# Side-chain recognition between a minibinder and FliW

The target was the flagellar assembly protein FliW from Micrococcales: MISSIHFLESLPGLSPATDFDLTSLDDAGLLFSLRGAQDSTRLFAIQPGPYFSEYEPTFGSEVLSALSLDGADDDRRAVLVIVTPSQPDTPATANLLAPLVVNTETGDALQVILEGASWPVRAPLVAA

The starting design was a helical minibinder of 63 residues: SRRSEIERLLDRLDRVLNPEVPGDPDYDEMEEIMDELKDYGFSVEMVMLYTLEELRARLRALQ

Here is the predicted structure of the unmutated complex.
């Protein structure tokens, strides 16, 4: 699995950093930590499919081309969503409106806002 | 005791996730706590996704 992500554009409202170290947090490979390569920024992400079975985002050809992906079925395409960990009285939430699309061969990535979709920015996320 | 060690870890987790001073939580300490809790049967998924109340309820159910 890749250990570095390079965002082609910085993440609006989250960090000016574009380079992150990626660490898997669980044995199943569903939870990840993103640490800014040259600053203290820390973000968390998940693979959304096991948690949101109806979530199947699609991306335009301009996004896939920018990431050097050959199309929607490219084996190198991965989708992650940013997660805010649980708080004492508040469940963890996932940003389903703005997934991260990653080329797993190069580590290049983009955050994509799914325009025209009604996916929530703070979808409740609870372990079984 | 085992229970009081887990309670201490959950209290530390609460403070990490709710820092009194504005700023990012100490995520290195969070990961350290998660590793220790894993030894007591609390998976990383549980620790990241459950509320503290849910985690404390699981502790009460252990004995």
């Amino acid at each position: 699995m890749i250990s570095s992500i390079h965002f082609l554009e910085s993440l609006p409202g989250l960090s000016p950093a574009t380079d992150f170290d990626l660490t898997s947090l669980d044995d199943a490979g569903l939870l990840f930590s993103l640490r800014g390569a040259q600053d203290s920024t820390r973000l968390f992400a998940i693979q959304p499919g096991p948690y949101f079975s109806e979530y199947e985002p699609t991306f335009g050809s301009e996004v896939l081309s920018a990431l050097s992906l050959d199309g929607a079925d490219d084996d190198r395409r991965a989708v992650l969503v940013i997660v805010t960990p649980s708080q004492p009285d508040t469940p963890a939430t996932a940003n389903l409106l703005a997934p991260l699309v990653v080329n797993t061969e190069t580590g290049d990535a983009l955050q994509v806002i799914l325009e025209g979709a009604s996916w929530p920015v703070r979808a409740p996320l609870v372990a079984a | 005791s085992r229970r009081s060690e887990i309670e201490r870890l959950l209290d530390r987790l609460d403070r990490v996730l709710n820092p009194e001073v504005p700023g990012d939580p100490d995520y290195d300490e969070m990961e350290e706590i998660m590793d220790e809790l894993k030894d007591y049967g609390f998976s990383v998924e549980m620790v990241m996704l459950y509320t503290l109340e849910e985690l404390r309820a699981r502790l009460r159910a252990l004995q």

The site on FliW combined a nonpolar surface (Leu25, Leu31, Phe44), a basic patch (Arg35, Arg42) and a loop running from Pro85 to Ala92, with Tyr51 and the C-terminal Leu125 to Ala128 nearby. The binder's second helix paired Asp28 and Glu31 with the basic patch, while its third helix met the nonpolar surface, loop and tail.

All structures and effects described here were computed, and none was confirmed by experiment. Each design was compared with its parent, the best design up to that point, and only predicted improvements were carried forward.

## 1. Met48Leu

When Met48Leu was made in the binder, predicted binding stayed put. In the third helix, leucine preserved methionine's packing against target Phe44 and Pro85 and its backbone hydrogen bonds to Ser86. It lost target Leu31, and binder Met30 lost target Phe44, at no evident cost.

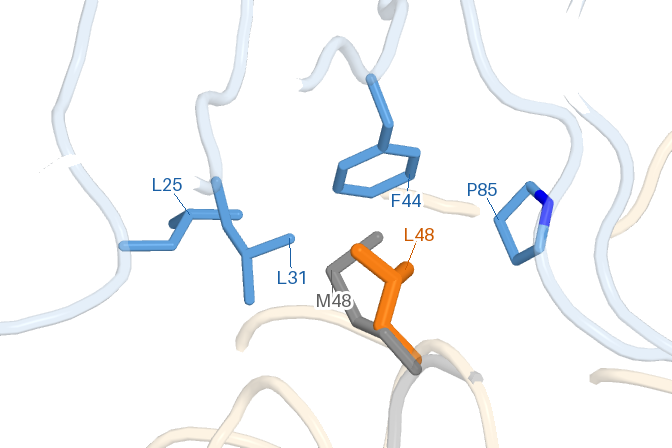
Met48Leu, with the old side chain gray, the new one orange, and target Leu25, Leu31, Phe44 and Pro85 blue. Only one of the repeated predictions is pictured each time, with dashes for its possible hydrogen bonds; the discussion ignores those that don't recur across predictions.

## 2. Glu45Arg

What Glu45Arg did to predicted binding was to lower it. The third-helix glutamate had hydrogen-bonded to target Tyr51 and rested against Leu31, Tyr51 and Ala127. Arginine could not be placed reliably; being longer and a donor rather than an acceptor, it probably could not fill the same role.

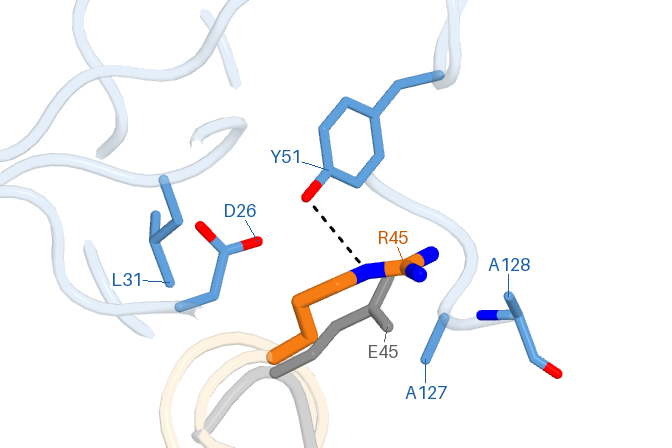
Glu45Arg with target Asp26, Leu31, Tyr51, Ala127 and Ala128.

## 3. Val44Ala

Our model estimated that Val44Ala boosted binding, and this design became the parent. Both side chains lay against target Leu25, so the contacts alone did not explain the gain. Alanine may have allowed a closer approach, or stabilized the third helix better than the β-branched valine.

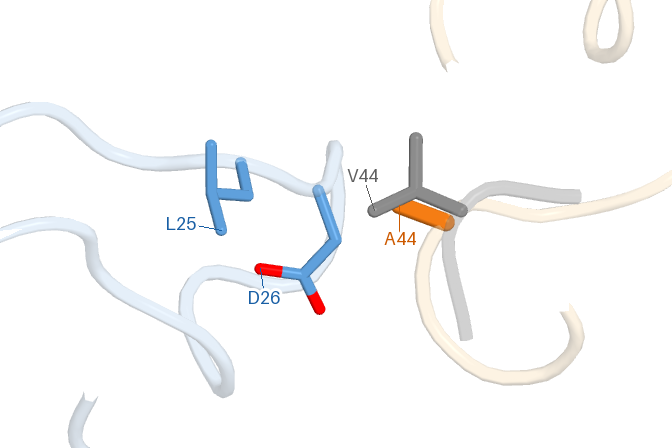
Val44Ala beside target Leu25 and Asp26.

## 4. Glu31Ile + Met48Gln

When Glu31Ile + Met48Gln was introduced, predicted binding fell sharply. Binder Glu31 had formed salt bridges with target Arg35 and Arg42 and a hydrogen bond with Ser33, while binder Met48 had covered target Leu25, Leu31, Phe44 and Pro85. Neither replacement had a well-defined position. Removing a complementary charge and putting an amide on a nonpolar surface could each have been costly, but their effects could not be separated.

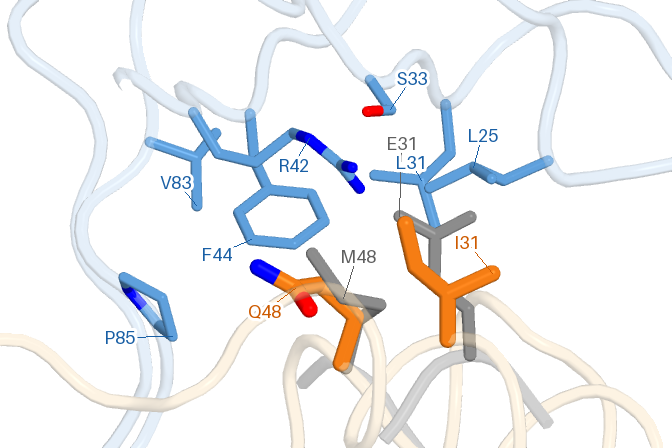
Glu31Ile + Met48Gln among target residues including Ser33, Arg42, Phe44 and Pro85.

## 5. Leu52Ile

What happened with Leu52Ile was that predicted binding held steady. In the parent, this fourth-helix leucine only grazed target Gln87 and Pro88, and isoleucine grazed Pro88 alone. With so little contact, the branching of the side chain apparently mattered little.

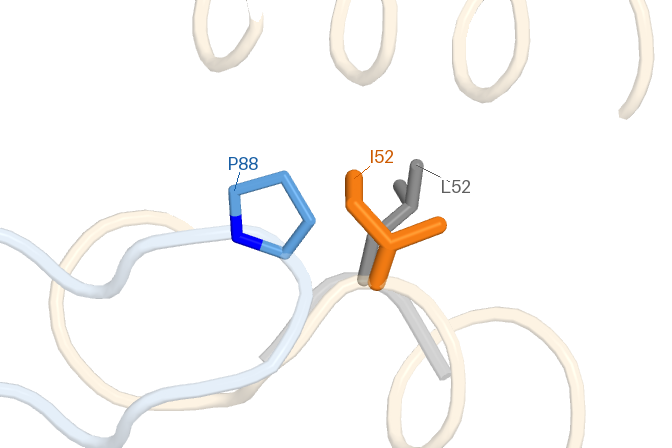
Leu52Ile near target Pro88.

## 6. Leu49Phe

The model estimated that Leu49Phe strengthened binding, and the substitution was kept. Leucine, at the end of the third helix, had touched target Tyr51, Leu125 and Ala127. Phenylalanine retained these and also reached Ile46, Ala92 and Val126, suggesting that its broad ring filled a hydrophobic recess more completely.

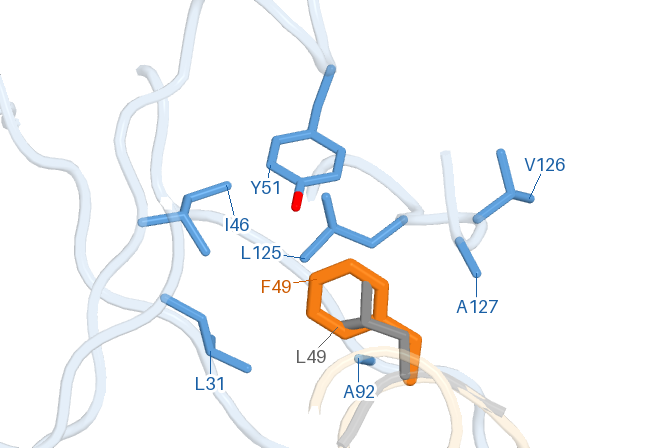
Leu49Phe with target Ile46, Tyr51, Ala92 and Leu125 to Ala127.

## 7. Leu17Asn

When Leu17Asn was made in the first helix, predicted binding stayed about level. Both residues sat against target Pro88, so in this parent the contact seemed to tolerate a polar amide in place of a hydrocarbon.

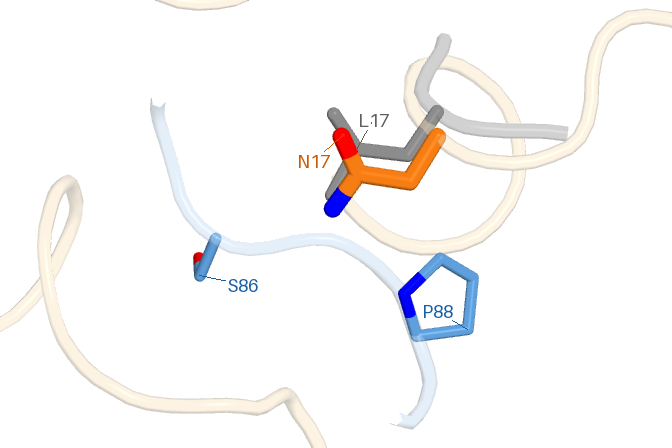
Leu17Asn beside target Ser86 and Pro88.

## 8. Ala44Met

The effect of Ala44Met was a large drop in predicted binding. Methionine kept target Leu25 and added Leu31, but other contacts gave way: binder Lys38 lost its hydrogen bond to target Leu25, binder Met48 left target Pro85, and binder Phe49 left target Ile46. The long side chain probably wedged the third helix outward, consistent with alanine's earlier advantage over valine.

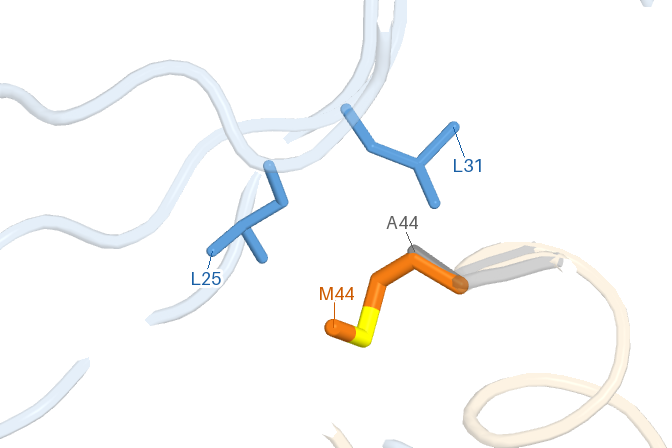
Ala44Met with target Leu25 and Leu31.

## 9. Leu52Asn

Our model estimated that Leu52Asn left binding essentially unchanged. Leucine's marginal contact with target Pro88 disappeared, and asparagine found no lasting partner. Binder Asn18 replaced Leu17 against that proline, and binder Tyr27 gained target Pro85. The side chain at position 52 again appeared to contribute little.

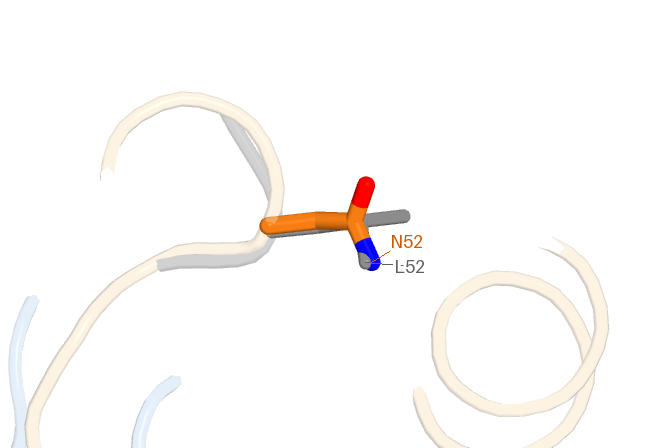
Leu52Asn, with no target residue close enough to be drawn.

## 10. Lys38Met

When Lys38Met was made in the second helix, predicted binding went down. Lysine had hydrogen-bonded to the backbone of target Leu25, whereas methionine, with no side-chain donor, merely brushed that residue. Binder Glu45 also came close to target Asp26, so repulsion between carboxylates may have added to the loss.

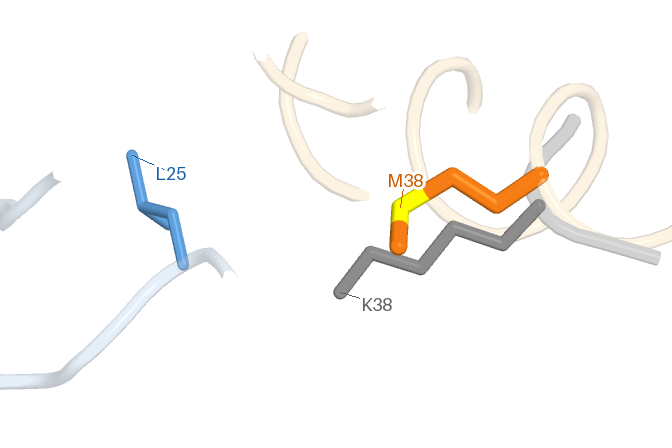
Lys38Met near target Leu25.

## 11. Phe49Lys

What Phe49Lys did to predicted binding was to weaken it greatly. The ring had nestled among target Ile46, Tyr51, Ala92 and Leu125 to Ala127, while lysine's placement was uncertain. A charged amine would presumably have had to shed water in this largely nonpolar recess with little in return.

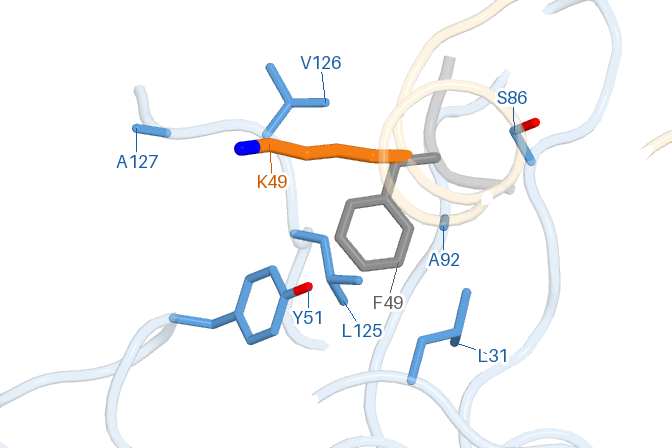
Phe49Lys with target Tyr51, Ala92 and Leu125 to Ala127.

## 12. Val16Ala + Asn18Asp

The model estimated that Val16Ala + Asn18Asp improved binding, and both passed into the parent. Position 16, in the first helix, had no persistent target contact before or after, and position 18, in the following loop, only skimmed target Pro88 in either form. However, binder Asp14 and Pro19 now met Pro88, and binder Tyr27 reached target Pro85. The benefit was probably indirect and could not be assigned to either substitution alone.

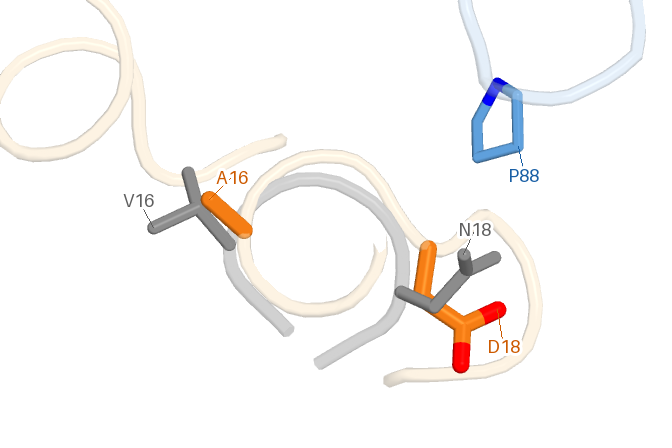
Val16Ala + Asn18Asp with target Pro88.

## 13. Tyr50Ser

When Tyr50Ser was introduced, predicted binding rose, and serine was retained. This residue, in the loop after the third helix, kept its backbone hydrogen bond to target Ser86 but gave up packing against Ala127. A lost contact did not explain a gain, although removing the bulky ring may have let neighboring residues settle better.

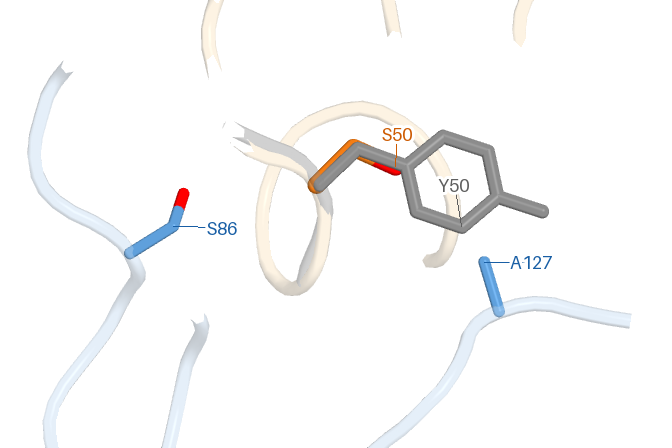
Tyr50Ser with target Ser86 and Ala127.

## 14. Ser4Ala

The result of Ser4Ala was that predicted binding stayed where it was. Neither residue, early in the first helix, made sustained contact with FliW, so the hydroxyl probably had no part in recognition.

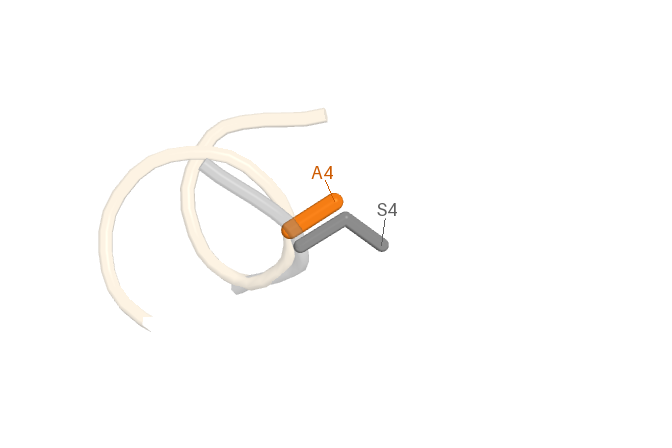
Ser4Ala, with no target residue near enough to be shown.

## 15. Leu17Asn

Our model estimated that Leu17Asn, made in the current parent, diminished binding. Asparagine kept leucine's contact with target Pro88 and added Gln87 and a hydrogen bond to the Ser86 backbone. Yet binder Asp14, Tyr27 and Met30 lost their respective contacts with target Pro88, Pro85 and Phe44. The Asp14 and Tyr27 contacts had entered the parent with design 12, which may be why the same substitution cost nothing in design 7.

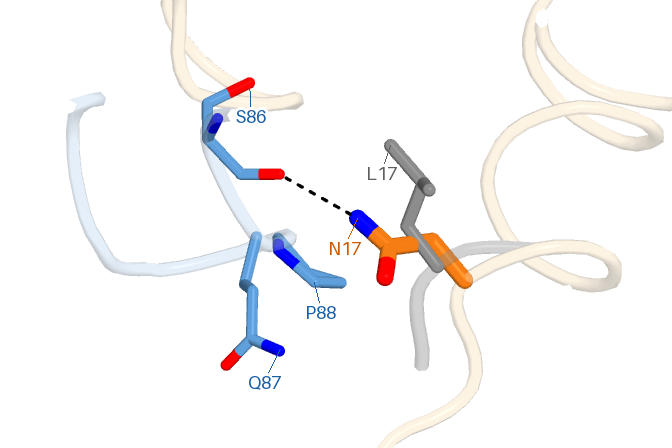
Leu17Asn beside target Ser86, Gln87 and Pro88.

## 16. Thr51Ser

When Thr51Ser was made in the binder, predicted binding declined. From the loop before the fourth helix, threonine had lain along target Asp89, Thr90 and Pro91, whereas serine made only glancing contact with Ser86 and Pro88. Since both carry a hydroxyl, threonine's methyl group probably supported the fit between the loops.

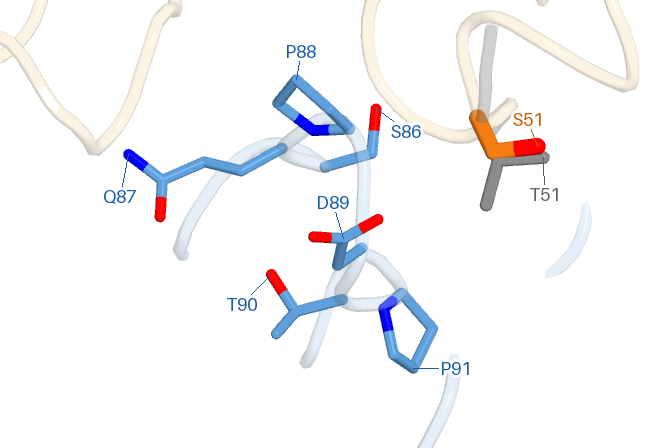
Thr51Ser alongside target Ser86 to Pro91.

## 17. Phe49Leu

What happened with Phe49Leu was that predicted binding fell. Leucine retained most of the ring's partners but lost target Ile46 and a backbone hydrogen bond with Ala92. Binder Val47 also lost its hydrogen bond to target Ser86, and binder Thr51 parted from target Asp89 and Pro91. A new contact between binder Glu45 and target Leu31 evidently did not compensate. As in design 6, the ring seemed to fill the recess better.

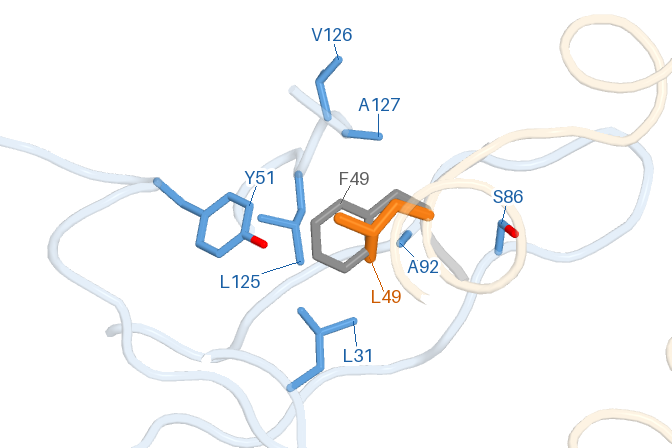
Phe49Leu with target Tyr51, Ser86, Ala92 and Leu125 to Ala127.

## 18. Met48Ile

The model estimated that Met48Ile reduced binding. Isoleucine preserved the contacts with target Phe44, Pro85 and Ser86 and added Leu31. Farther away, binder Asp28 gained packing against target Arg42, but binder Glu31 lost its salt bridge to that arginine, and binder Asp14 and Leu17 left target Pro88. Because leucine had been tolerated here, albeit in an earlier parent, β-branching may have altered how the helix sat.

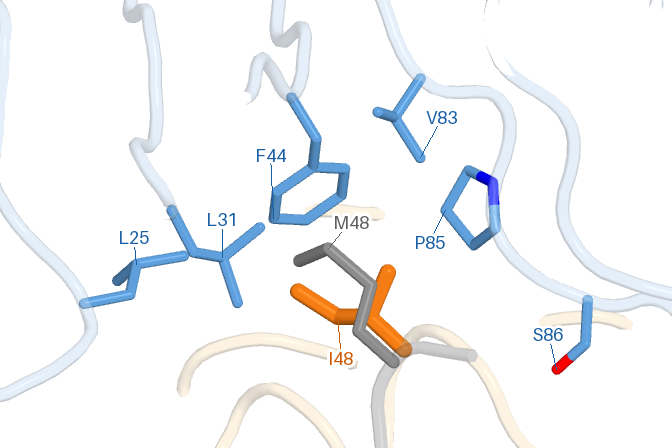
Met48Ile with target Leu31, Phe44, Pro85 and Ser86.

## What the predictions favored

The best design overall was design 13, which carried Val16Ala + Asn18Asp + Val44Ala + Leu49Phe + Tyr50Ser: SRRSEIERLLDRLDRALDPEVPGDPDYDEMEEIMDELKDYGFSAEMVMFSTLEELRARLRALQ

It was predicted to bind far better than the starting design, through a confidently modelled interface.

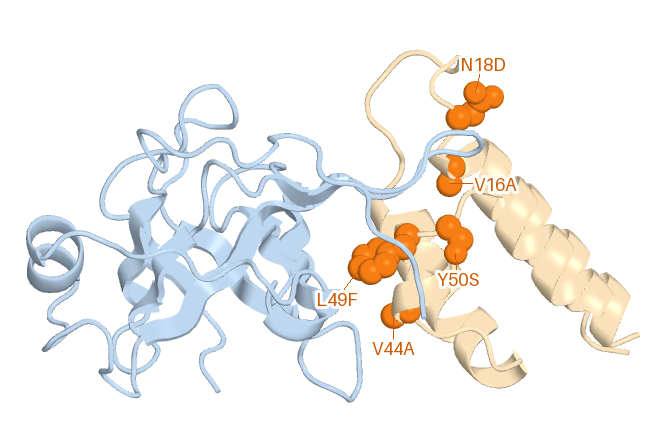
The final complex, with FliW pale blue, the binder pale orange and side chains that differ from the start as orange spheres.

The predictions favored an interface centered on the binder's third helix: a small residue at 44 against target Leu25, glutamate at 45 to hydrogen-bond with target Tyr51, methionine or possibly leucine at 48 over target Phe44 and Pro85, and phenylalanine at 49 reaching target Ile46. Beyond that helix, they favored a small serine at 50 and threonine at 51 along the target's loop.

The binder's second helix contributed Lys38 as a hydrogen-bond donor, Asp28 and Glu31 at the basic patch, and packing from Tyr27 and Met30, although only Lys38 was tested alone. Near target Pro88, binder Ala16 and Asp18 were favored as a pair, with leucine between them. Binder positions 4 and 52 tolerated the substitutions tried.

The features to avoid in the binder were bulk at 44, positive charge at 45 or 49, β-branching at 48, and loss of the Lys38 amine or Thr51 methyl. Substitutions that gained local contacts while loosening the rest of the interface were repeatedly predicted to weaken binding.